# Fitting a helical minibinder to a fungal GH15-like domain

A protein surface that mixes hydrocarbon with charge poses a double problem. A partner must fit closely enough to displace water from the nonpolar patches, while compensating any polar groups that it strips of solvent. The site considered here, on a GH15-like domain-containing protein from fungi, is such a surface: largely helical, with aliphatic and aromatic side chains interspersed with arginines.

Target sequence: MGIWEVRGSRQNFTYSKVQCWVAVDRGLRLIDKRDFPCRSRDRWRRTRDQIYEDIMTRAWNPHLEMFTQSYERLDTLDAAVLAMPLVFFCDGTDPRFVKTMRRIMLPPHRGGLTTNNLVFRYNAVETDDGLSGEEGTFSLCTFWLAEALSRASKANITLLYKAQVIIDEMIMYGNHLGLFSEEIDKSGKHLGNFPQAFTHIALISAAYNVDRALKTSHP

Starting minibinder, 90 residues: GSSDDDDAEAMEIKEDQKDMTALVWLKGYDIVYAAEDGEVDLDKEQVEARIREAVDDGVAKLRAKHGNSAVVRFQISVLRNIVKDAFGLN

Folding the sequences together gives this model.
């Protein structure tokens, strides 16, 4: 993500815009808890609503029925948008998000980003930027998919079982190869500060949400 | 996995980063609007300098509370990137 920005023109990345929305939304929630100045509250609320509308109109490709990597790259899928329901930008069952998530779950030869339950941020062949296309964030995107699946599962329970399988496989893979404790930390330091702890936090969040959804789905 | 105490600390750092990012972002927006509305006489460079001061203050507060572990350093980079993108800083 950041490496692509260094190579050329600045793009309005969907994930970055979502994070702007999150910052304003969280600030408004803090105002509600504290006695912050009221004069700016309406301006910030309008700003949050405008950011939301910009994302929902400019980052959505109605022909491909997916959210896109940026406002400029309308034919490019980016697994970073899996964070949308995780940060409460939209409901986990939002139809536009669910369509995007299902597309991400397809293998690369069908236009998706998932191979053997591993989620890649973007198609390396289509986004050759002089690097191998490897990113130290593959584990993060995979855990984001699992949590997104669990948050969508109230509409379709099979998504929850898929999320459980993904988490179980990632835990076995990480434990067997030590990837979460050593390799991810090294990759984070070498490839843009993506430390082991951040991937571990994503695992904990995904596992917690899947476990909670399983308990509420089993009367 | 990490111990439950390590996991709880990492989550606290992440939540504190989200709160700090929101406060810095809102402060930056108030500075920009005050300058644009004419409430204060600040040029573009002075606005950016005040936003950078708010960022540095937020970073210092996170470090003072949580130290400088890899988790803290990553969360600081998230804060810096969000504010940099929002206000067009370098």
């Amino acid at each position: 993500m950041g490496i692509w920005e260094v190579r050329g023109s600045r793009q309005n990345f969907t994930y970055s815009k979502v994070q702007c929305w999150v910052a304003v939304d969280r600030g408004l929630r803090l105002i509600d808890k504290r006695d912050f100045p009221c004069r700016s509250r309406d301006r910030w609320r309008r700003t949050r609503d405008q950011i939301y509308e910009d994302i929902m109109t400019r980052a959505w490709n109605p022909h491909l029925e997916m959210f896109t990597q940026s406002y400029e790259r309308l034919d490019t899928l980016d697994a970073a948008v899996l964070a949308m329901p995780l940060v409460f930008f939209c409901d986990g069952t939002d139809p536009r998000f669910v369509k995007t998530m299902r597309r991400i779950m397809l293998p690369p030869h069908r236009g998706g980003l998932t191979t053997n339950n591993l989620v890649f941020r973007y198609n390396a062949v289509e986004t050759d930027d002089g690097l191998s296309g490897e990113e130290g964030t593959f584990s993060l995107c995979t855990f984001w998919l699992a949590e997104a699946l669990s948050r969508a599962s109230k509409a379709n329970i099979t998504l929850l079982y898929k999320a459980q399988v993904i988490i179980d496989e990632m835990i076995m893979y990480g434990n067997h190869l030590g990837l979460f404790s050593e390799e991810i930390d090294k990759s984070g330091k070498h490839l843009g500060n993506f430390p082991q702890a951040f991937t571990h936090i994503a695992l904990i969040s995904a596992a917690y949400n899947v476990d909670r959804a399983l308990k509420t789905s089993h009367p | 996995g990490s111990s439950d105490d390590d996991d709880a600390e990492a989550m606290e750092i992440k939540e504190d980063q989200k709160d700090m990012t929101a406060l810095v972002w809102l402060k930056g927006y108030d500075i920009v609007y005050a300058a644009e509305d004419g409430e204060v006489d600040l040029d573009k460079e002075q606005v950016e300098a005040r936003i950078r001061e708010a960022v540095d203050d937020g970073v210092a507060k996170l470090r003072a509370k949580h130290g400088n572990s890899a988790v803290v350093r990553f969360q600081i980079s998230v804060l810096r990137n969000i504010v940099k993108d929002a206000f067009g800083l370098n």

All structures and outcomes here are computed rather than measured, so experiments might show different effects on binding. Each candidate is compared with its parent, the best design up to that point. The first parent is the starting design, which has no reliably predicted placement on the target.

## 1. Glu15→Tyr

The change Glu15→Tyr, in the binder's first helix, decreases predicted affinity. A flexible carboxylate gives way to a bulky, neutral phenol. The lost charge may matter, but neither design is placed securely enough to identify a broken interaction.

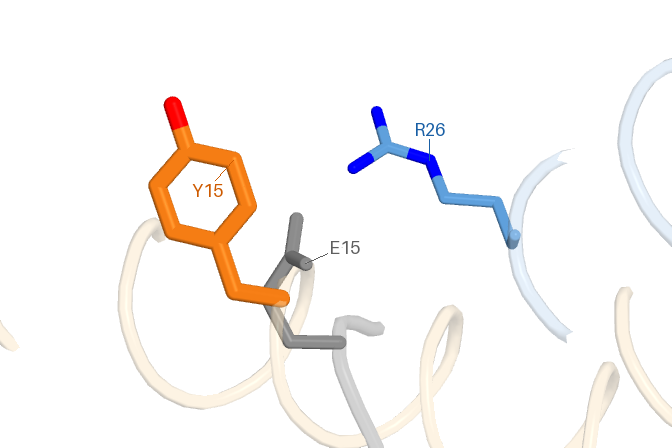
Binder Glu15→Tyr beside target Arg26, with the old side chain in gray, the new one in orange and the target in blue. Dashes in these pictures mark polar contacts in a single prediction; the text goes by what most predictions agree on, which may be fewer bonds.

## 2. Tyr33→Glu, Asp37→Asn and Arg73→His

With Tyr33→Glu and Asp37→Asn in helix 1 and Arg73→His in helix 3, predicted affinity stays about the same. The first two changes remove a ring and move a negative charge by one helical turn. The binding geometry remains uncertain, and opposing effects could be cancelling. The parent is retained.

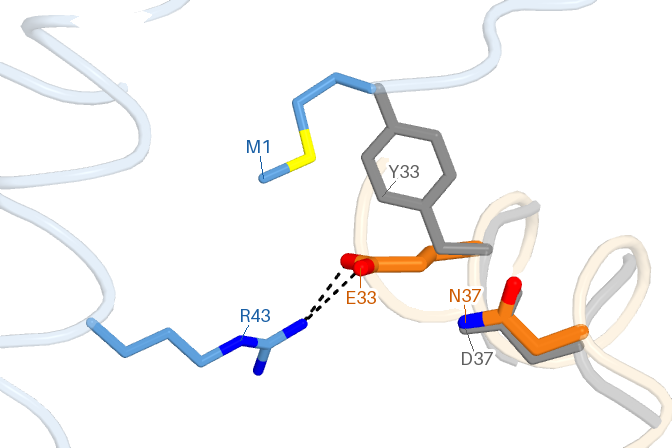
Binder Tyr33→Glu and Asp37→Asn with target Met1 and Arg43, the old binder superimposed on the new pose.

## 3. Leu26→Asn, Asp30→Glu and Arg73→Lys

Predicted affinity decreases when Leu26→Asn and Asp30→Glu in helix 1 accompany Arg73→Lys in helix 3. Two changes preserve charge, whereas asparagine replaces a hydrophobic, helix-favoring residue with a polar one. That makes position 26 a plausible suspect, although no dependable contacts confirm it.

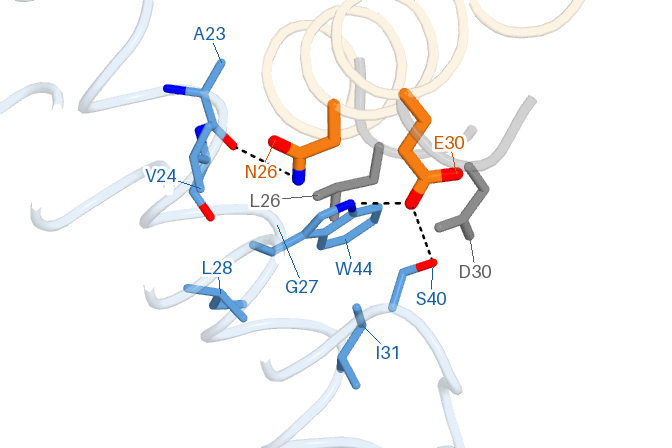
Binder Leu26→Asn and Asp30→Glu among target residues including Val24, Gly27, Ser40 and Trp44.

## 4. Leu23→Phe, Tyr29→Trp and Tyr33→Leu

Combining Leu23→Phe, Tyr29→Trp and Tyr33→Leu in helix 1 lowers predicted affinity. Two side chains grow, while the third loses its ring and hydroxyl. Crowding or a lost hydrogen bond is conceivable, but the modelled complex is too uncertain to distinguish them.

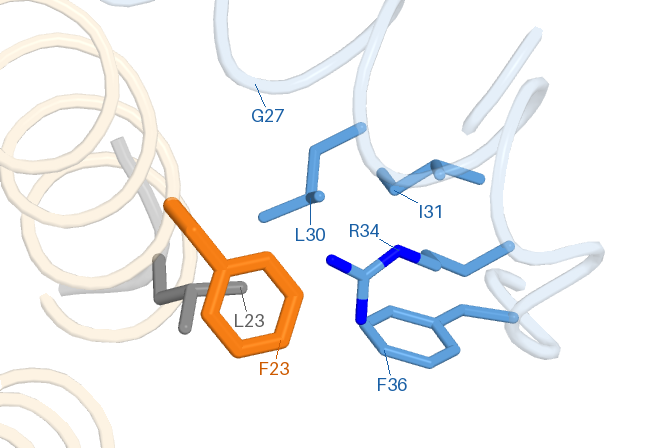
Binder Leu23→Phe with target Gly27, Leu30, Ile31, Arg34 and Phe36.

## 5. Asp7→Leu, Lys18→Met and Leu26→Arg

This candidate carries Asp7→Leu, Lys18→Met and Leu26→Arg, and its predicted affinity decreases. Along helix 1, two charged positions become nonpolar and a nonpolar one becomes charged. Arginine would be costly to bury, but the binder's placement is unresolved, and one harmful change could conceal a helpful one.

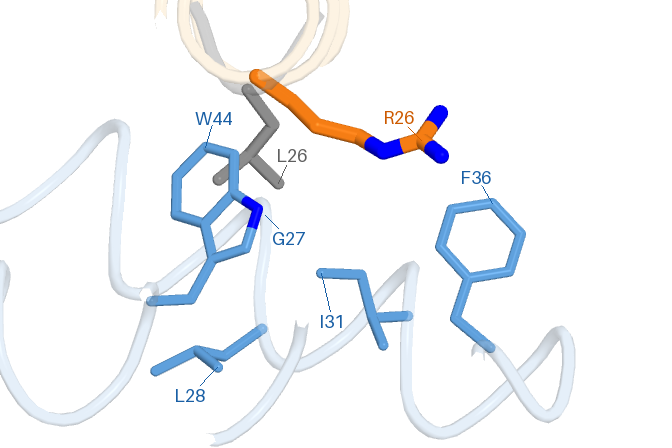
Binder Leu26→Arg with target Gly27, Leu28, Ile31, Phe36 and Trp44.

## 6. Ile82→Arg

On its own, Ile82→Arg in helix 3 reduces predicted affinity. A compact hydrocarbon becomes a long, strongly hydrated cation. The position may prefer a nonpolar residue, an inference that rests on chemistry because neither design offers trustworthy contacts.

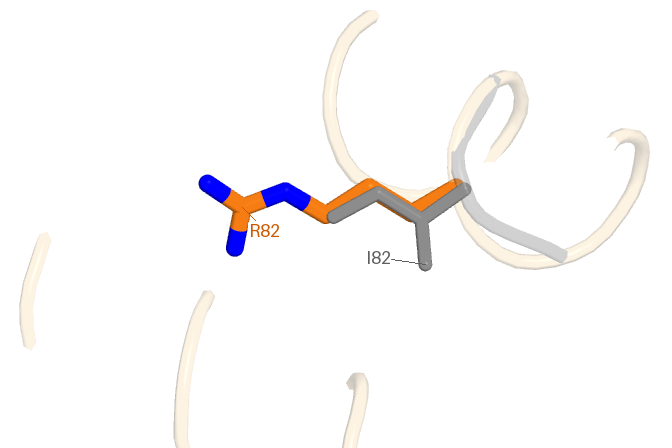
Binder Ile82→Arg, with the old binder overlaid on the new pose and no target residue near enough to draw.

## 7. Asp19→Gln

Predicted affinity falls with Asp19→Gln in helix 1. Glutamine can still form hydrogen bonds, but it is longer and uncharged. Without a settled binding geometry, either difference could be responsible.

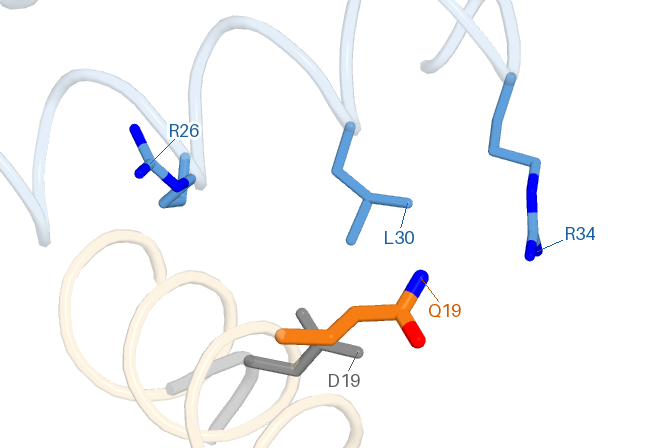
Binder Asp19→Gln with target Arg26, Leu30 and Arg34.

## 8. Asp19→Trp, Thr21→Val and Tyr33→Glu

Together, Asp19→Trp, Thr21→Val and Tyr33→Glu decrease predicted affinity. Helix 1 trades an acid for an indole, a hydroxyl for a methyl group, and a phenol for an acid. Removing Asp19 again accompanies a loss, though the changes cannot be separated and the interface remains undefined.

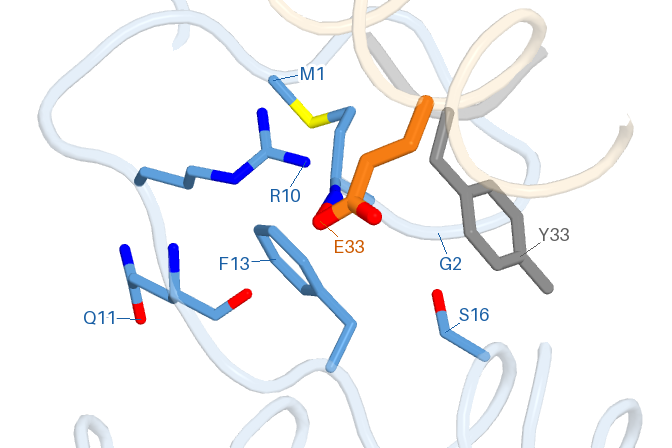
Binder Tyr33→Glu with target residues including Met1, Arg10, Phe13 and Ser16, the old binder superimposed on the new pose.

## 9. Phe74→Met

A decrease in predicted affinity follows Phe74→Met in helix 3. Both residues are hydrophobic, so the result suggests that a broad, rigid ring serves better than a flexible thioether. No reliable contacts are available to check this reading.

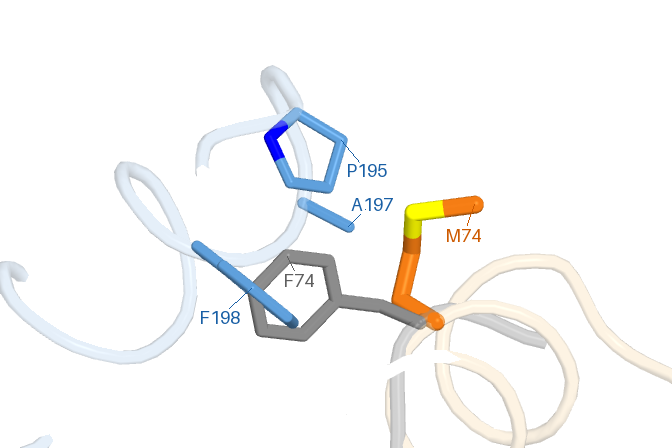
Binder Phe74→Met with target Pro195, Ala197 and Phe198, the old binder overlaid on the new pose.

## 10. Lys14→Leu

The helix 1 change Lys14→Leu lowers predicted affinity. Lysine offers a slender hydrocarbon stem with a charged tip, while leucine is shorter and branched. Reach or charge may count for more than hydrophobicity here, but the uncertain placement leaves the cause open.

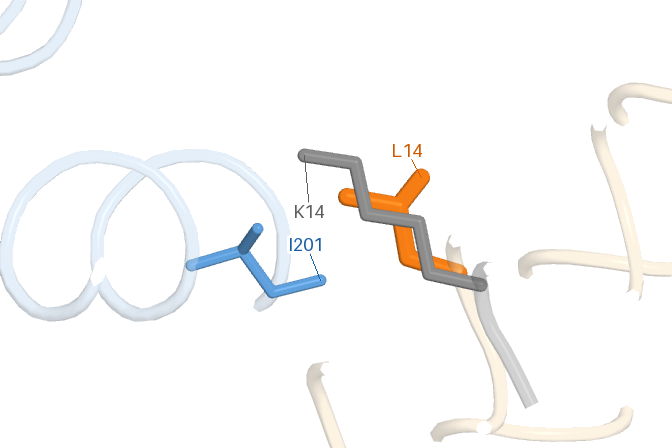
Binder Lys14→Leu beside target Ile201.

## 11. Asp19→Glu

With Asp19→Glu in helix 1, predicted affinity decreases. The charge is preserved and only a methylene group is added. Contacts remain unreliable, but since glutamine also loses ground, the short reach of aspartate appears to matter.

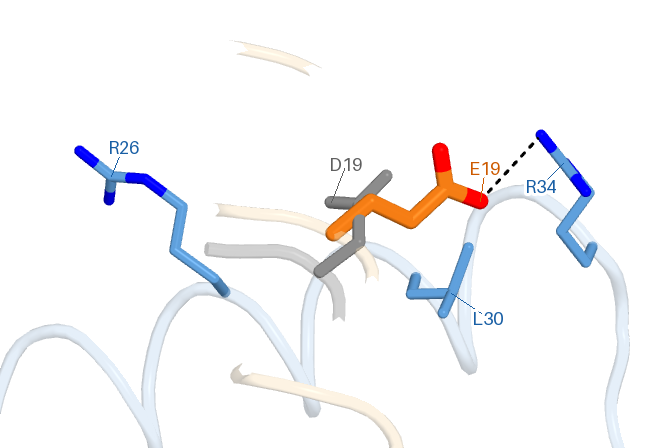
Binder Asp19→Glu with target Arg26, Leu30 and Arg34.

## 12. Asp7→Ile, Tyr29→Leu and Asp85→Asn

When Asp7→Ile and Tyr29→Leu in helix 1 accompany Asp85→Asn in helix 3, predicted affinity increases greatly. Unlike its parent, this candidate takes up a well-defined position. Binder Ile7 rests against target Ile204, binder Leu29 lies against target Trp44 and Thr47, and binder Asn85 touches and hydrogen-bonds to target Ser16.

Isoleucine plausibly suits its aliphatic neighbor better than a carboxylate does, and leucine may fit where tyrosine is too large. This comparison alone cannot apportion the credit. All three changes pass into the new parent.

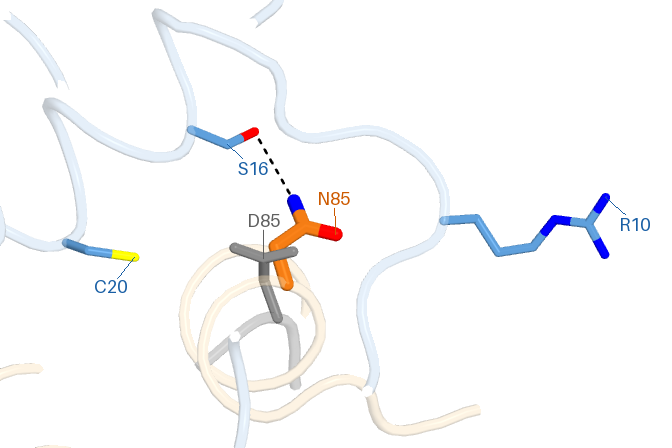
Binder Asp85→Asn with target Arg10, Ser16 and Cys20.

## 13. Asn85→Asp

The reversal Asn85→Asp in helix 3 leaves predicted affinity essentially unchanged. Aspartate, similar in shape to asparagine, keeps both the contact and the hydrogen bond with target Ser16. Elsewhere, binder Val32 loses contact with target Trp4, at no evident cost.

The preceding gain therefore probably comes from Ile7, Leu29 or both. The parent keeps Asn85.

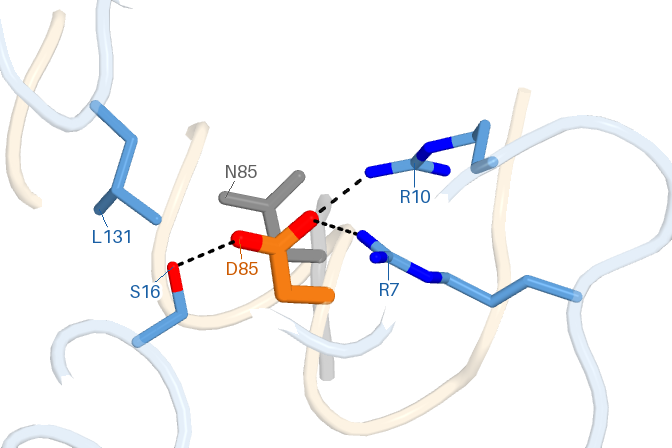
Binder Asn85→Asp with target Arg7, Arg10, Ser16 and Leu131.

## 14. Ala22→His

The change Ala22→His in helix 1 decreases predicted affinity sharply. In the parent, the alanine methyl group sits against target Arg26. With histidine, the binder can no longer be placed with confidence. The likely explanation is steric: an imidazole needs more room than this close approach allows. Ala22 is retained.

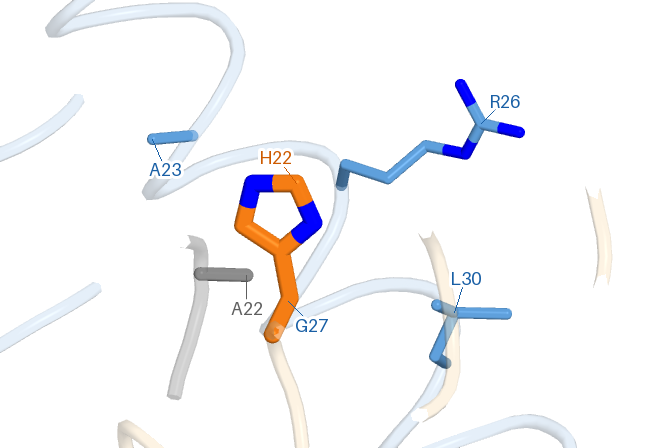
Binder Ala22→His with target Ala23, Arg26, Gly27 and Leu30.

## 15. Trp25→Val

With Trp25→Val in helix 1, predicted affinity increases by a large margin. The tryptophan touches target Cys20, Ala23, Val24 and Ile51, whereas valine reaches only Ala23. New contacts appear elsewhere, however. Binder Leu26 gains a backbone hydrogen bond with target Trp44, binder Leu29 meets target Val24, and binder Ala86 settles against target Cys20.

The indole seems to act as a wedge, making contacts of its own while holding its neighbors away from the target. A smaller residue can then improve the fit of the whole surface. Val25 is carried forward.

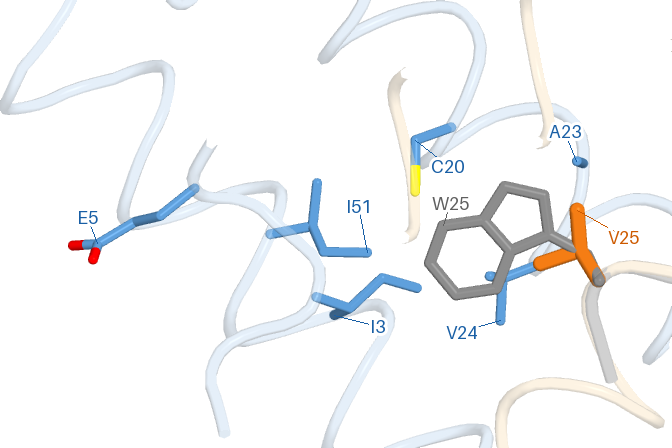
Binder Trp25→Val among target residues including Cys20, Ala23, Val24 and Ile51.

## The resulting complex

Candidate 15 is the best of the series, with a confidently modelled interface and far higher predicted affinity than the starting design. It carries Asp7→Ile, Trp25→Val, Tyr29→Leu and Asp85→Asn.

Final sequence: GSSDDDIAEAMEIKEDQKDMTALVVLKGLDIVYAAEDGEVDLDKEQVEARIREAVDDGVAKLRAKHGNSAVVRFQISVLRNIVKNAFGLN

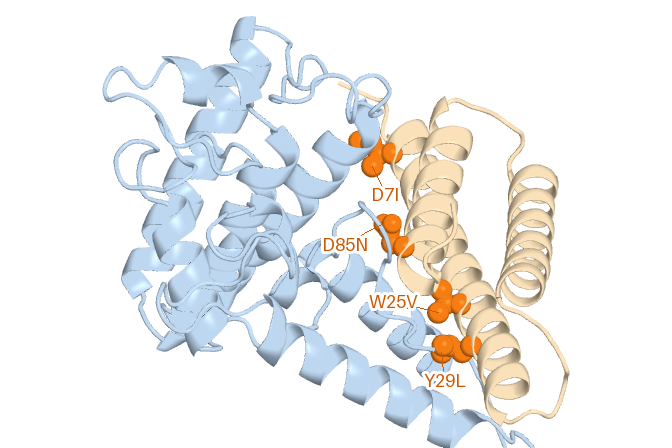
The whole final complex, with the target in pale blue, the binder in pale orange and the side chains that differ from the start as orange spheres.

## What this target asks of a binder

The predictions favor a long helix with a compact, nonpolar center. Binder Ala22 and Val25 lie against target Ala23, while binder Leu26 and Leu29 cover target Val24 and Trp44. A second hydrophobic patch pairs binder Ile7 and Met11 with target Ile204 and Ile201, and brings binder Lys14 and Phe74 onto target Phe198. Binder Ile82 rests on target Gln19. These contacts may explain the losses on replacing Lys14, Phe74 or Ile82, although those changes are tested only in the starting design.

Around this center, the models favor acids facing the target's arginines. Binder Glu15 and Asp19 form salt bridges with target Arg26, binder Glu36 and Asp37 with target Arg43, and binder Glu39 with target Arg39. Binder Asp30 and Tyr33 add hydrogen bonds, and either asparagine or aspartate at position 85 can partner target Ser16.

The predictions disfavor replacing the acid at binder position 15 with tyrosine, lengthening the side chain at 19, or putting arginine at 82. Above all, they argue against bulky rings at 22 and 25, where small side chains appear to let the two helical surfaces close together.